# Substitutions in a nanobody against a HigB toxin

The binder covers a patch of strand residues, bordered by loops and a helix near the C-terminus, on a type II toxin-antitoxin system HigB family toxin from Cyanophyceae. The patch mixes aliphatic and aromatic side chains with a few charged ones, and the binder is a 126-residue nanobody. All structures and binding changes here are computational predictions, with no measurement to confirm them.

Target sequence: MHLISICNLREDAAKYPDLKKEIEDWHITVKKAEWQNLEDVRKISRDAEAVGNFTVFNIKGNDYPLIVGINYETKEVHYKYLLTYAEYNK

Starting nanobody: QVQLQESGGGLVMTGGSLRLSCAVSGRLFGLLDIAWFRQAPGKEREFVSGMRLFDGSTYSADSVKDRFTISRDKTKNTVYLQMNSLKPEDTAVYYCAAKLFPDDDSIEEPSGQHYWGQGTQVTVSS

Predicted structure:
């Protein structure tokens, strides 16, 4: 898969010093992946969930939701949002 | 997959109260905007009240803001609509709807919602 907007993801991840390694490891996983559907995504990332046209990954356990758009036909992953559950009092 | 299930509708006299519940399935509860819409016969679906679950911000239509209160129970992944001082014009099917909160679409717009419940009937008699 090809990750679109990796520069924006790296910039946003830089706000969290403990996150850089995890984001780069996730990017490697995306580059090696040949996902055709959400089931394929879940074989690698068990907790991945779809919401409308978005897919949500949980980075570093459940600490950082990473929200992307996946085009399975073009093999593209579009970075959209990086959040932290520290701002959500669950 | 996110799924929504409304409950708590029914028949009530003018001036009465009801509490609607929207049970939300899935792991993404805290990332959702949850909104209540209603549709009376022959009318368009209209926004009633909503909550951004990520920060707890609430939004209500002017027609209900002093009578209806939206709340949540994080442990049950449920959103409530407390409806007080009910009037016959509140008679409608009430729908729970959800979208991701970072999405640009307004919580108040029906077209921006990704998931809908099946609806629960509220009937207010004189």
């Amino acid at each position: 898969m090809h990750l679109i907007s990796i520069c924006n993801l790296r910039e946003d991840a830089a706000k969290y010093p403990d996150l850089k390694k995890e984001i780069e490891d996730w990017h490697i996983t995306v580059k090696k992946a040949e996902w055709q559907n959400l089931e394929d995504v879940r074989k690698i990332s068990r907790d991945a969930e779809a919401v409308g046209n978005f897919t949500v990954f949980n980075i570093k356990g459940n600490d950082y939701p990473l929200i992307v758009g996946i085009n399975y036909e073009t093999k593209e992953v579009h970075y959209k949002y990086l959040l932290t559950y520290a701002e959500y009092n669950k | 997959q996110v799924q929504l299930q409304e409950s708590g509708g029914g028949l009530v006299m003018t001036g009465g109260s009801l509490r609607l519940s929207c049970a939300v399935s899935g792991r993404l509860f805290g990332l959702l905007d949850i909104a209540w819409f209603r549709q009376a016969p022959g009318k368009e679906r209209e926004f009633v009240s909503g909550m951004r679950l990520f920060d707890g911000s609430t939004y209500s239509a002017d027609s209900v803001k002093d009578r209806f209160t939206i709340s949540r129970d994080k442990t049950k992944n449920t959103v409530y609509l407390q409806m007080n001082s009910l009037k016959p014009e509140d008679t409608a099917v009430y729908y729970c709807a959800a979208k991701l909160f970072p999405d640009d679409d307004s919580i108040e717009e029906p077209s921006g919602q990704h998931y809908w419940g099946q609806g629960t009937q509220v009937t207010v008699s004189s």

Numbering runs sequentially along each chain rather than following an antibody scheme. Each variant is built on and compared with the current lead, initially the starting nanobody.

## L53Y/L100Y/P102G/Y115F

In CDR2, L53 grazes target Y88. In CDR3, L100 sits against target V51, F54 and I67, P102 meets target I67 and makes a backbone hydrogen bond to Y81, and Y115 touches target V51 and hydrogen-bonds to the A50 backbone.

Together the substitutions are predicted to impair binding severely, and no reliable pose emerges. Added bulk, a looser loop or the missing hydroxyl could each contribute.

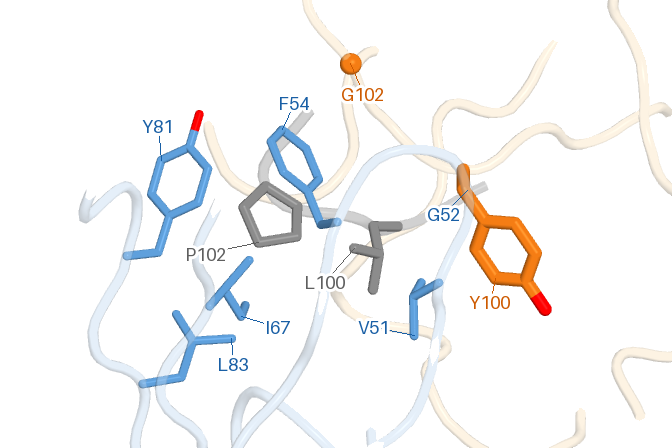
L100Y and P102G near target V51, F54, I67 and Y81, with old side chains gray, new ones orange and target residues blue. Throughout, dashed lines are the polar contacts of just the one model drawn; a bond that most other predictions lack is treated as absent in the text.

## G26Y

G26 in CDR1 has no consistent contact with the target. With tyrosine here, predicted affinity falls.

The tyrosine lies against target E49 and hydrogen-bonds to it, and binder L31 gains target L83. However, binder R27 loses its salt bridge to target D47, and binder L28 loses target E49 and V51. The new contact seems to come at its neighbors' expense.

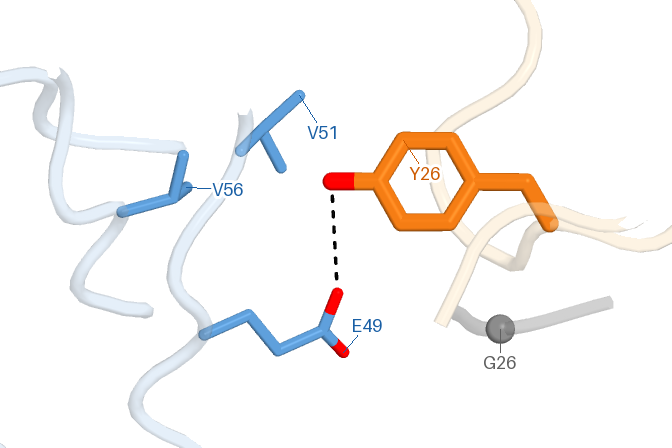
G26Y with target E49, V51 and V56.

## R27H

R27 in CDR1 rests against target D47 and E49, forming a salt bridge with D47. Histidine is predicted to be harmless, though no improvement.

It keeps only the E49 contact, and binder L28 loses target V51. The salt bridge appears dispensable, as exposed ion pairs often are. The lead keeps arginine.

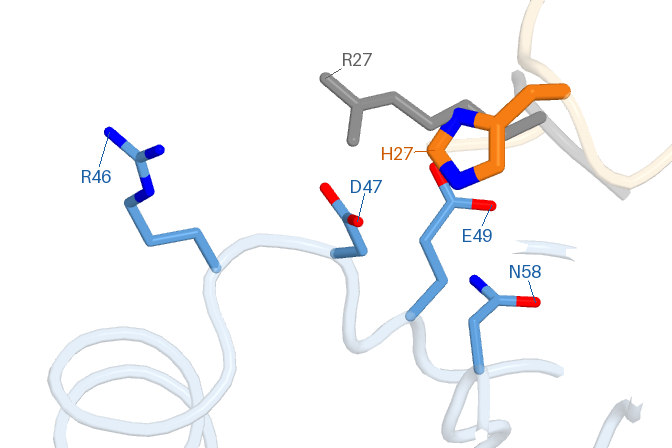
R27H with target D47, E49 and N58.

## G30R/L32F/H114F/Y115W

In CDR1, G30 brushes target Y88 and L32 has no regular partner. In CDR3, H114 touches target G52, while Y115 meets target V51 and the A50 backbone.

The predicted effect is strongly negative, and the nanobody cannot be placed with confidence. Every replacement is larger, so crowding is plausible, but no single one can be blamed.

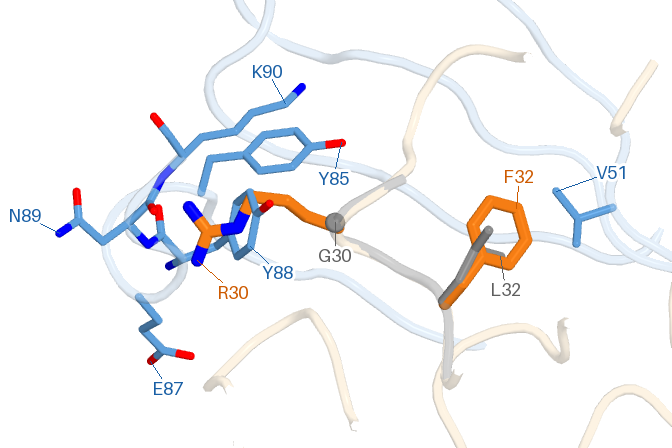
G30R and L32F laid onto the lead's pose, near target Y85, E87, Y88 and N89.

## P102V

P102 in CDR3 contacts target I67 and Y81, with a backbone hydrogen bond to the latter. Valine leaves predicted affinity about where it is, so the lead stays.

It touches both residues without the hydrogen bond. Binder L28 also loses target V51, and framework K74 loses its hydrogen bond to the target N89 backbone. A compact nonpolar side chain may be enough here.

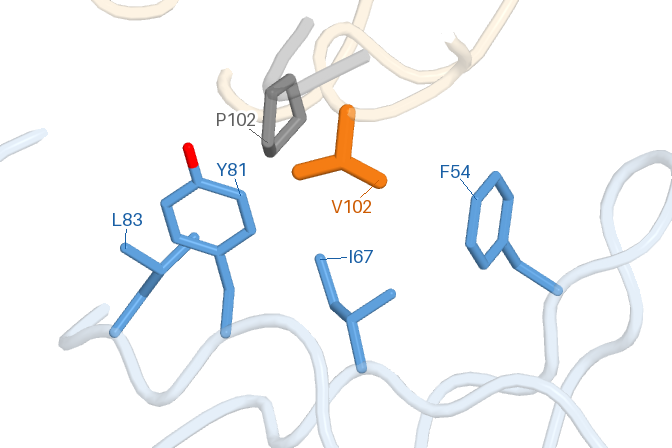
P102V with target F54, I67, Y81 and L83.

## F29L

F29 in CDR1 makes only glancing contact with target Y88. The leucine variant ranks far worse and has no dependable pose.

So small a contact does not explain the loss. The ring may instead support CDR1's shape from within the nanobody.

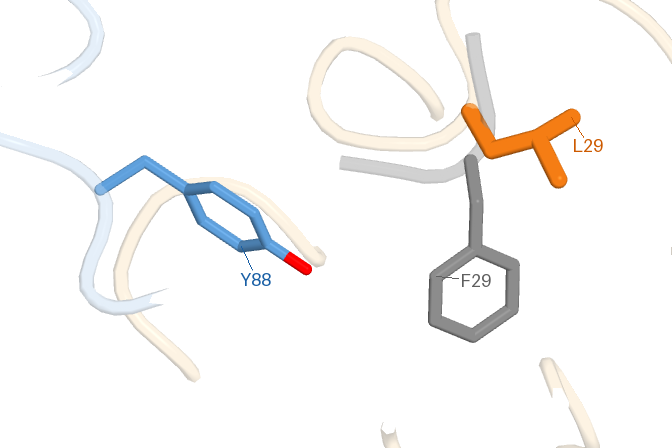
F29L laid onto the lead's pose, beside target Y88.

## L28K

L28 in CDR1 nestles against target E49, V51 and V56. Lysine is predicted to be very harmful, and the model finds no convincing complex.

Although E49 offers an opposite charge, the valines are nonpolar, and burying an amino group against them probably costs too much.

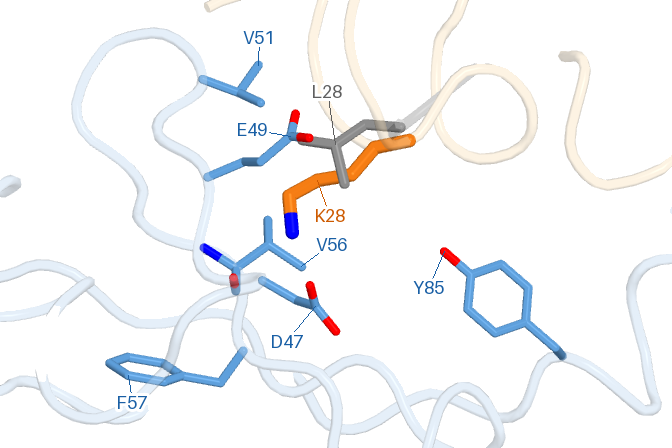
L28K laid onto the lead's pose, near target D47, E49, V51 and V56.

## G30A

G30 in CDR1 only skims target Y88. Alanine is predicted to improve binding, and this variant becomes the current lead.

The methyl group meets target Y85 and Y88, although binder K74 loses its hydrogen bond to the target N89 backbone. Alanine probably fills a small gap beside the aromatic rings, and may also steady the loop.

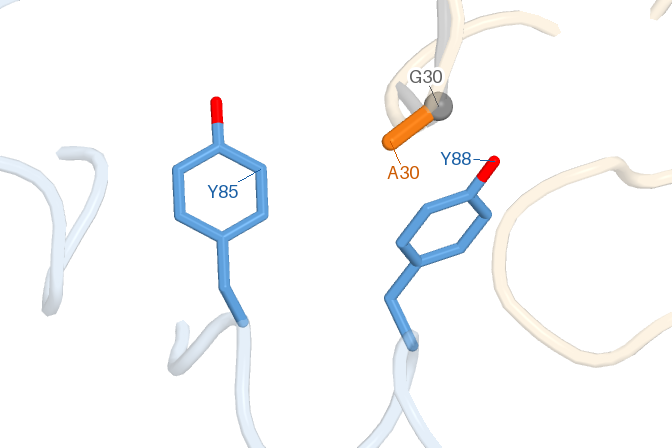
G30A with target Y85 and Y88.

## L100M

L100 in CDR3 lies on the hydrophobic patch of target V51, F54 and I67. With methionine, predicted affinity falls sharply, and no trustworthy pose remains.

Both side chains are nonpolar and similar in size. In this lead, the fit may depend on leucine's branched shape.

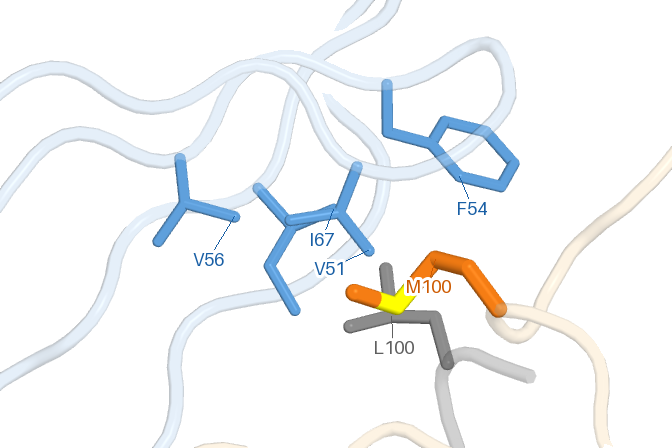
L100M with target V51, F54, V56 and I67.

## L31M

L31 in CDR1 touches target P65 and Y85. Methionine is predicted to impair binding greatly.

It keeps P65 and trades Y85 for V56, I67 and L83. Binder R27 gains a backbone hydrogen bond to target Y85, binder F54 gains target L83, and binder F101 gains target Y81, while binder P102 loses its hydrogen bond to Y81. These contacts do not explain the loss, though the rearrangement might fit this lead's other residues poorly.

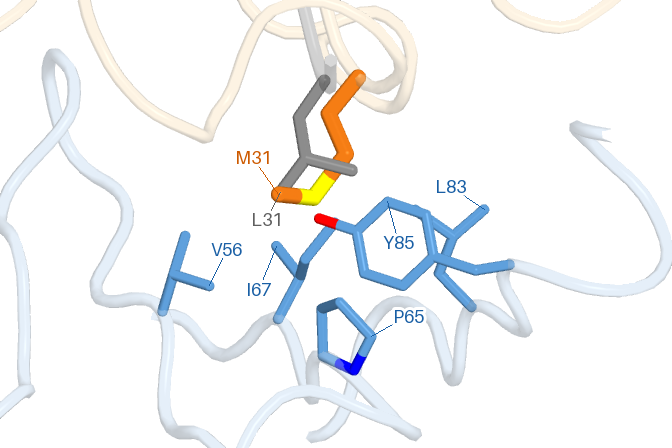
L31M with target V56, P65, I67, L83 and Y85.

## D103S

D103 in CDR3 leans on target F54. The serine variant ranks about level with the lead and is not carried forward.

Serine touches the same ring, which suggests that this contact needs no negative charge.

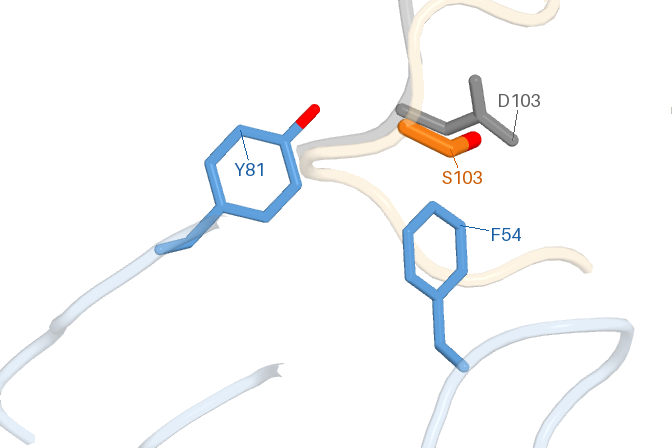
D103S with target F54 and Y81.

## L53V

L53 in CDR2 has a marginal contact with target Y88. The predicted effect of valine is neutral, and the lead keeps leucine.

Valine settles against Y88, while binder L31 loses target Y85. The gain and loss may cancel.

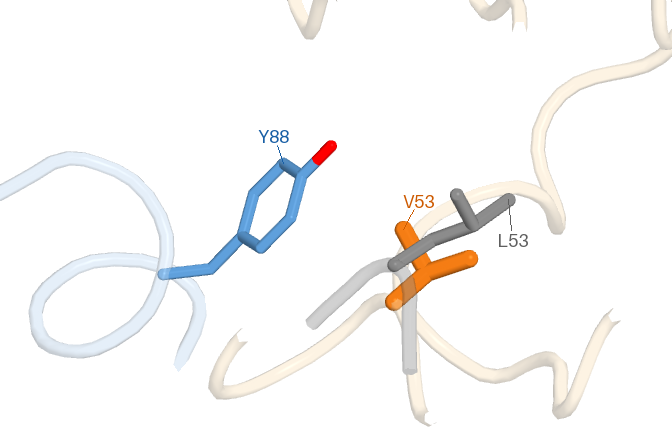
L53V beside target Y88.

## A30F/L31W/F101W/H114S

In CDR1, A30 meets target Y85 and Y88, and L31 meets target P65 and Y85. In CDR3, F101 touches target L83, and H114 touches target V51 and G52.

This combination ranks much worse, with no credible pose. The larger rings may overfill the interface, and serine may leave a gap, but their effects cannot be separated.

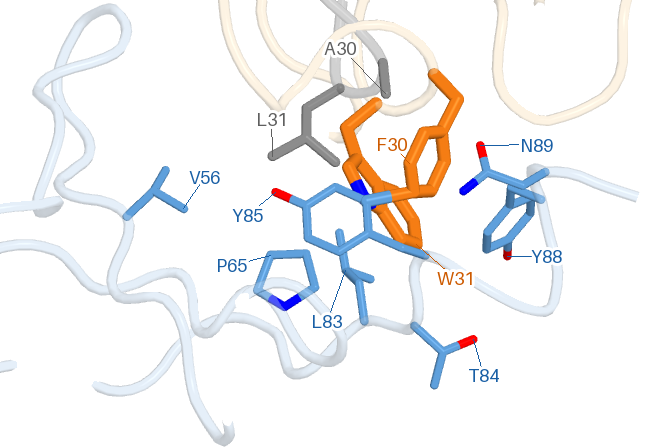
L31W and A30F near target P65, L83, Y85 and Y88.

## L31M/F54L/L100M/P102V

L31 in CDR1 contacts target P65 and Y85, and the binder's F54 in CDR2 contacts target E87 and Y88. In CDR3, L100 covers target V51, F54 and I67, while P102 meets target I67 and hydrogen-bonds to Y81.

Predicted affinity rises, and all four substitutions enter the current lead.

M31 now reaches target V56, P65 and I67, and L54 faces target Y81 and L83. M100 keeps leucine's partners, and V102 moves to target F54. Binder R27 exchanges its salt bridge for hydrogen bonds to target N62 and Y85, the latter through the backbone, and binder F101 gains target I67. Binder L28 loses target E49, and binder A30 loses target Y85.

Each methionine is predicted to be very harmful alone, so the residues probably repack cooperatively. F54L is never tested separately and cannot be given the credit.

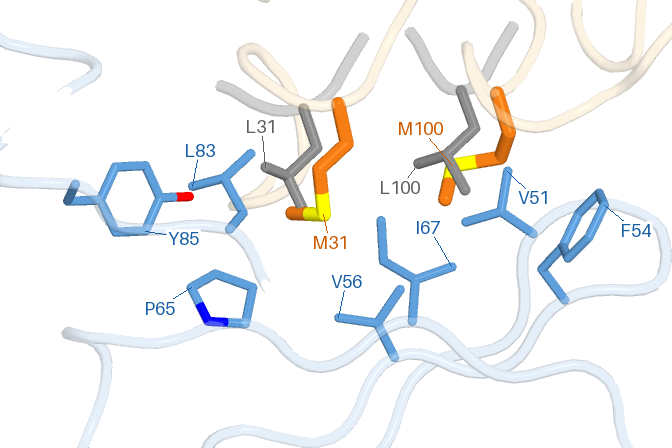
L31M and L100M with target V51, F54, V56, P65 and I67.

## F101D

F101 in CDR3 now lies against target I67 and Y81. The predicted effect of aspartate is severely negative, and the pose becomes uncertain.

Replacing a broad ring with a short carboxylate probably sacrifices hydrophobic contact and puts a charge where it is poorly solvated.

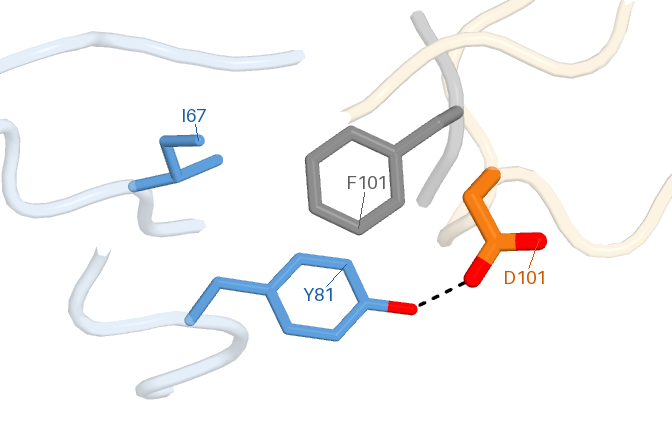
F101D with target I67 and Y81.

## M100L

M100 in CDR3 spans target V51, F54 and I67. Restoring leucine is predicted to impair binding, so methionine stays.

Leucine holds V51 and F54 but misses I67, while binder M31 gains target L83. Methionine's reach seems useful in the repacked interface. The preference is the reverse of that in the earlier lead, so it evidently depends on the surrounding residues.

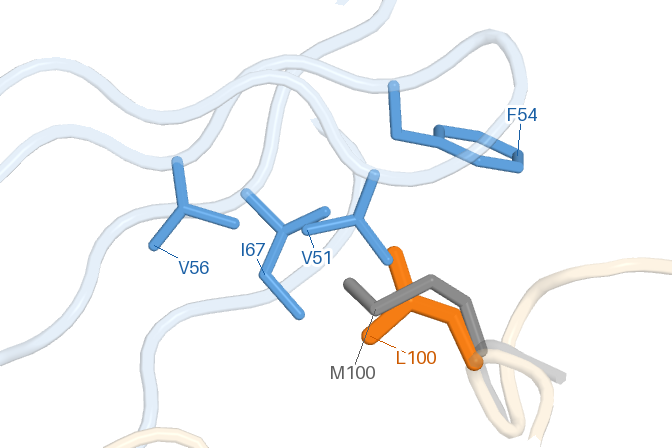
M100L with target V51, F54, V56 and I67.

## F29L/L53W/V102G/Y115N

F29 in CDR1 and L53 in CDR2 both graze target Y88. In CDR3, V102 touches target F54 and Y115 touches target V51.

This variant ranks far worse and yields no well-defined complex. F29L is a suspect, given its result alone in the starting nanobody, but tryptophan's bulk or the reduced CDR3 side chains could also matter.

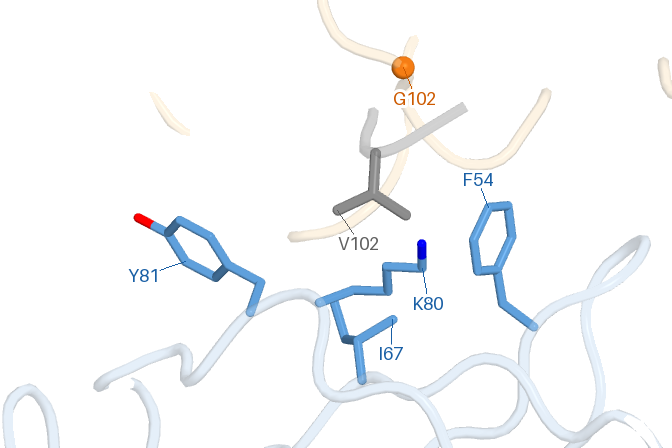
V102G laid onto the lead's pose, near target F54, I67, K80 and Y81.

## L53V with the repacked loops

L53 in CDR2 still makes only slight contact with target Y88. In this background valine is predicted to be helpful, and the variant becomes the current lead.

Valine again sits against Y88, this time with no contact lost elsewhere. That may explain the difference from its earlier neutral result, since binder M31 has no contact with target Y85 to give up.

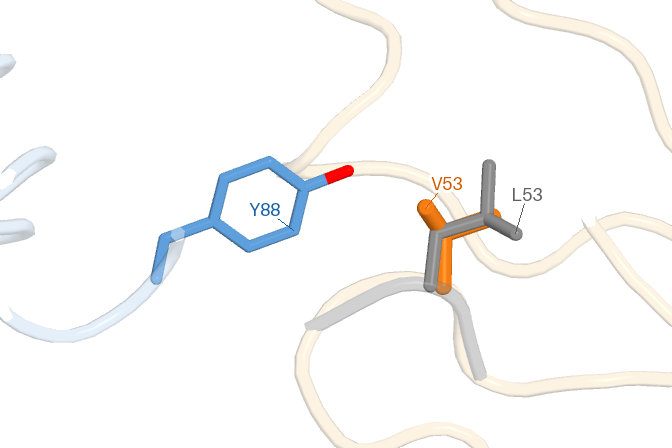
L53V beside target Y88.

## What this target wants from a binder

The best design carries G30A/L31M/L53V/F54L/L100M/P102V. Its predicted binding is far better than that of the starting nanobody, and its interface is modelled with confidence.

Final nanobody: QVQLQESGGGLVMTGGSLRLSCAVSGRLFAMLDIAWFRQAPGKEREFVSGMRVLDGSTYSADSVKDRFTISRDKTKNTVYLQMNSLKPEDTAVYYCAAKMFVDDDSIEEPSGQHYWGQGTQVTVSS

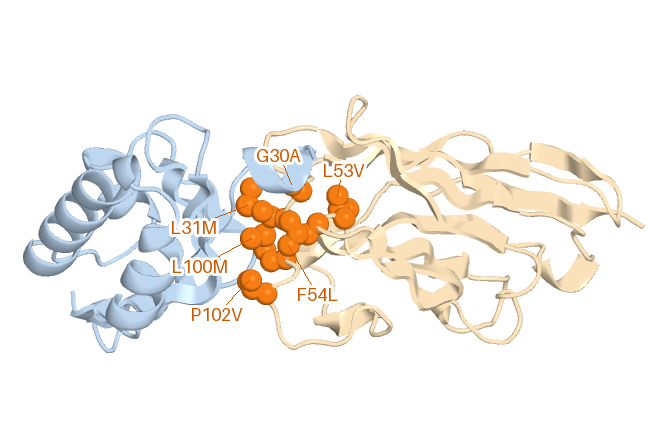
The whole final complex, with the target pale blue, the binder pale orange and side chains that differ from the start as orange spheres.

The predictions favor nonpolar coverage of the target's strands. Binder L28, M31 and M100 cover target V51, F54, V56, P65 and I67, while binder L54, F101 and V102 extend the contact to target K80, Y81 and L83. The methionines at 31 and 100 are favored only in the set that includes leucine at 54 and valine at 102.

At the helix, the predictions favor small nonpolar side chains against target Y88, namely alanine at binder position 30 and, in the repacked interface, valine at 53. Phenylalanine is worth keeping at 29 despite its minimal contact. The charges at binder positions 27 and 103 appear optional in the backgrounds tested.

The changes to avoid, according to the predictions, are a charge at binder position 28 or 101, a tyrosine at 26 that disturbs its neighbors, and several bulky replacements at once.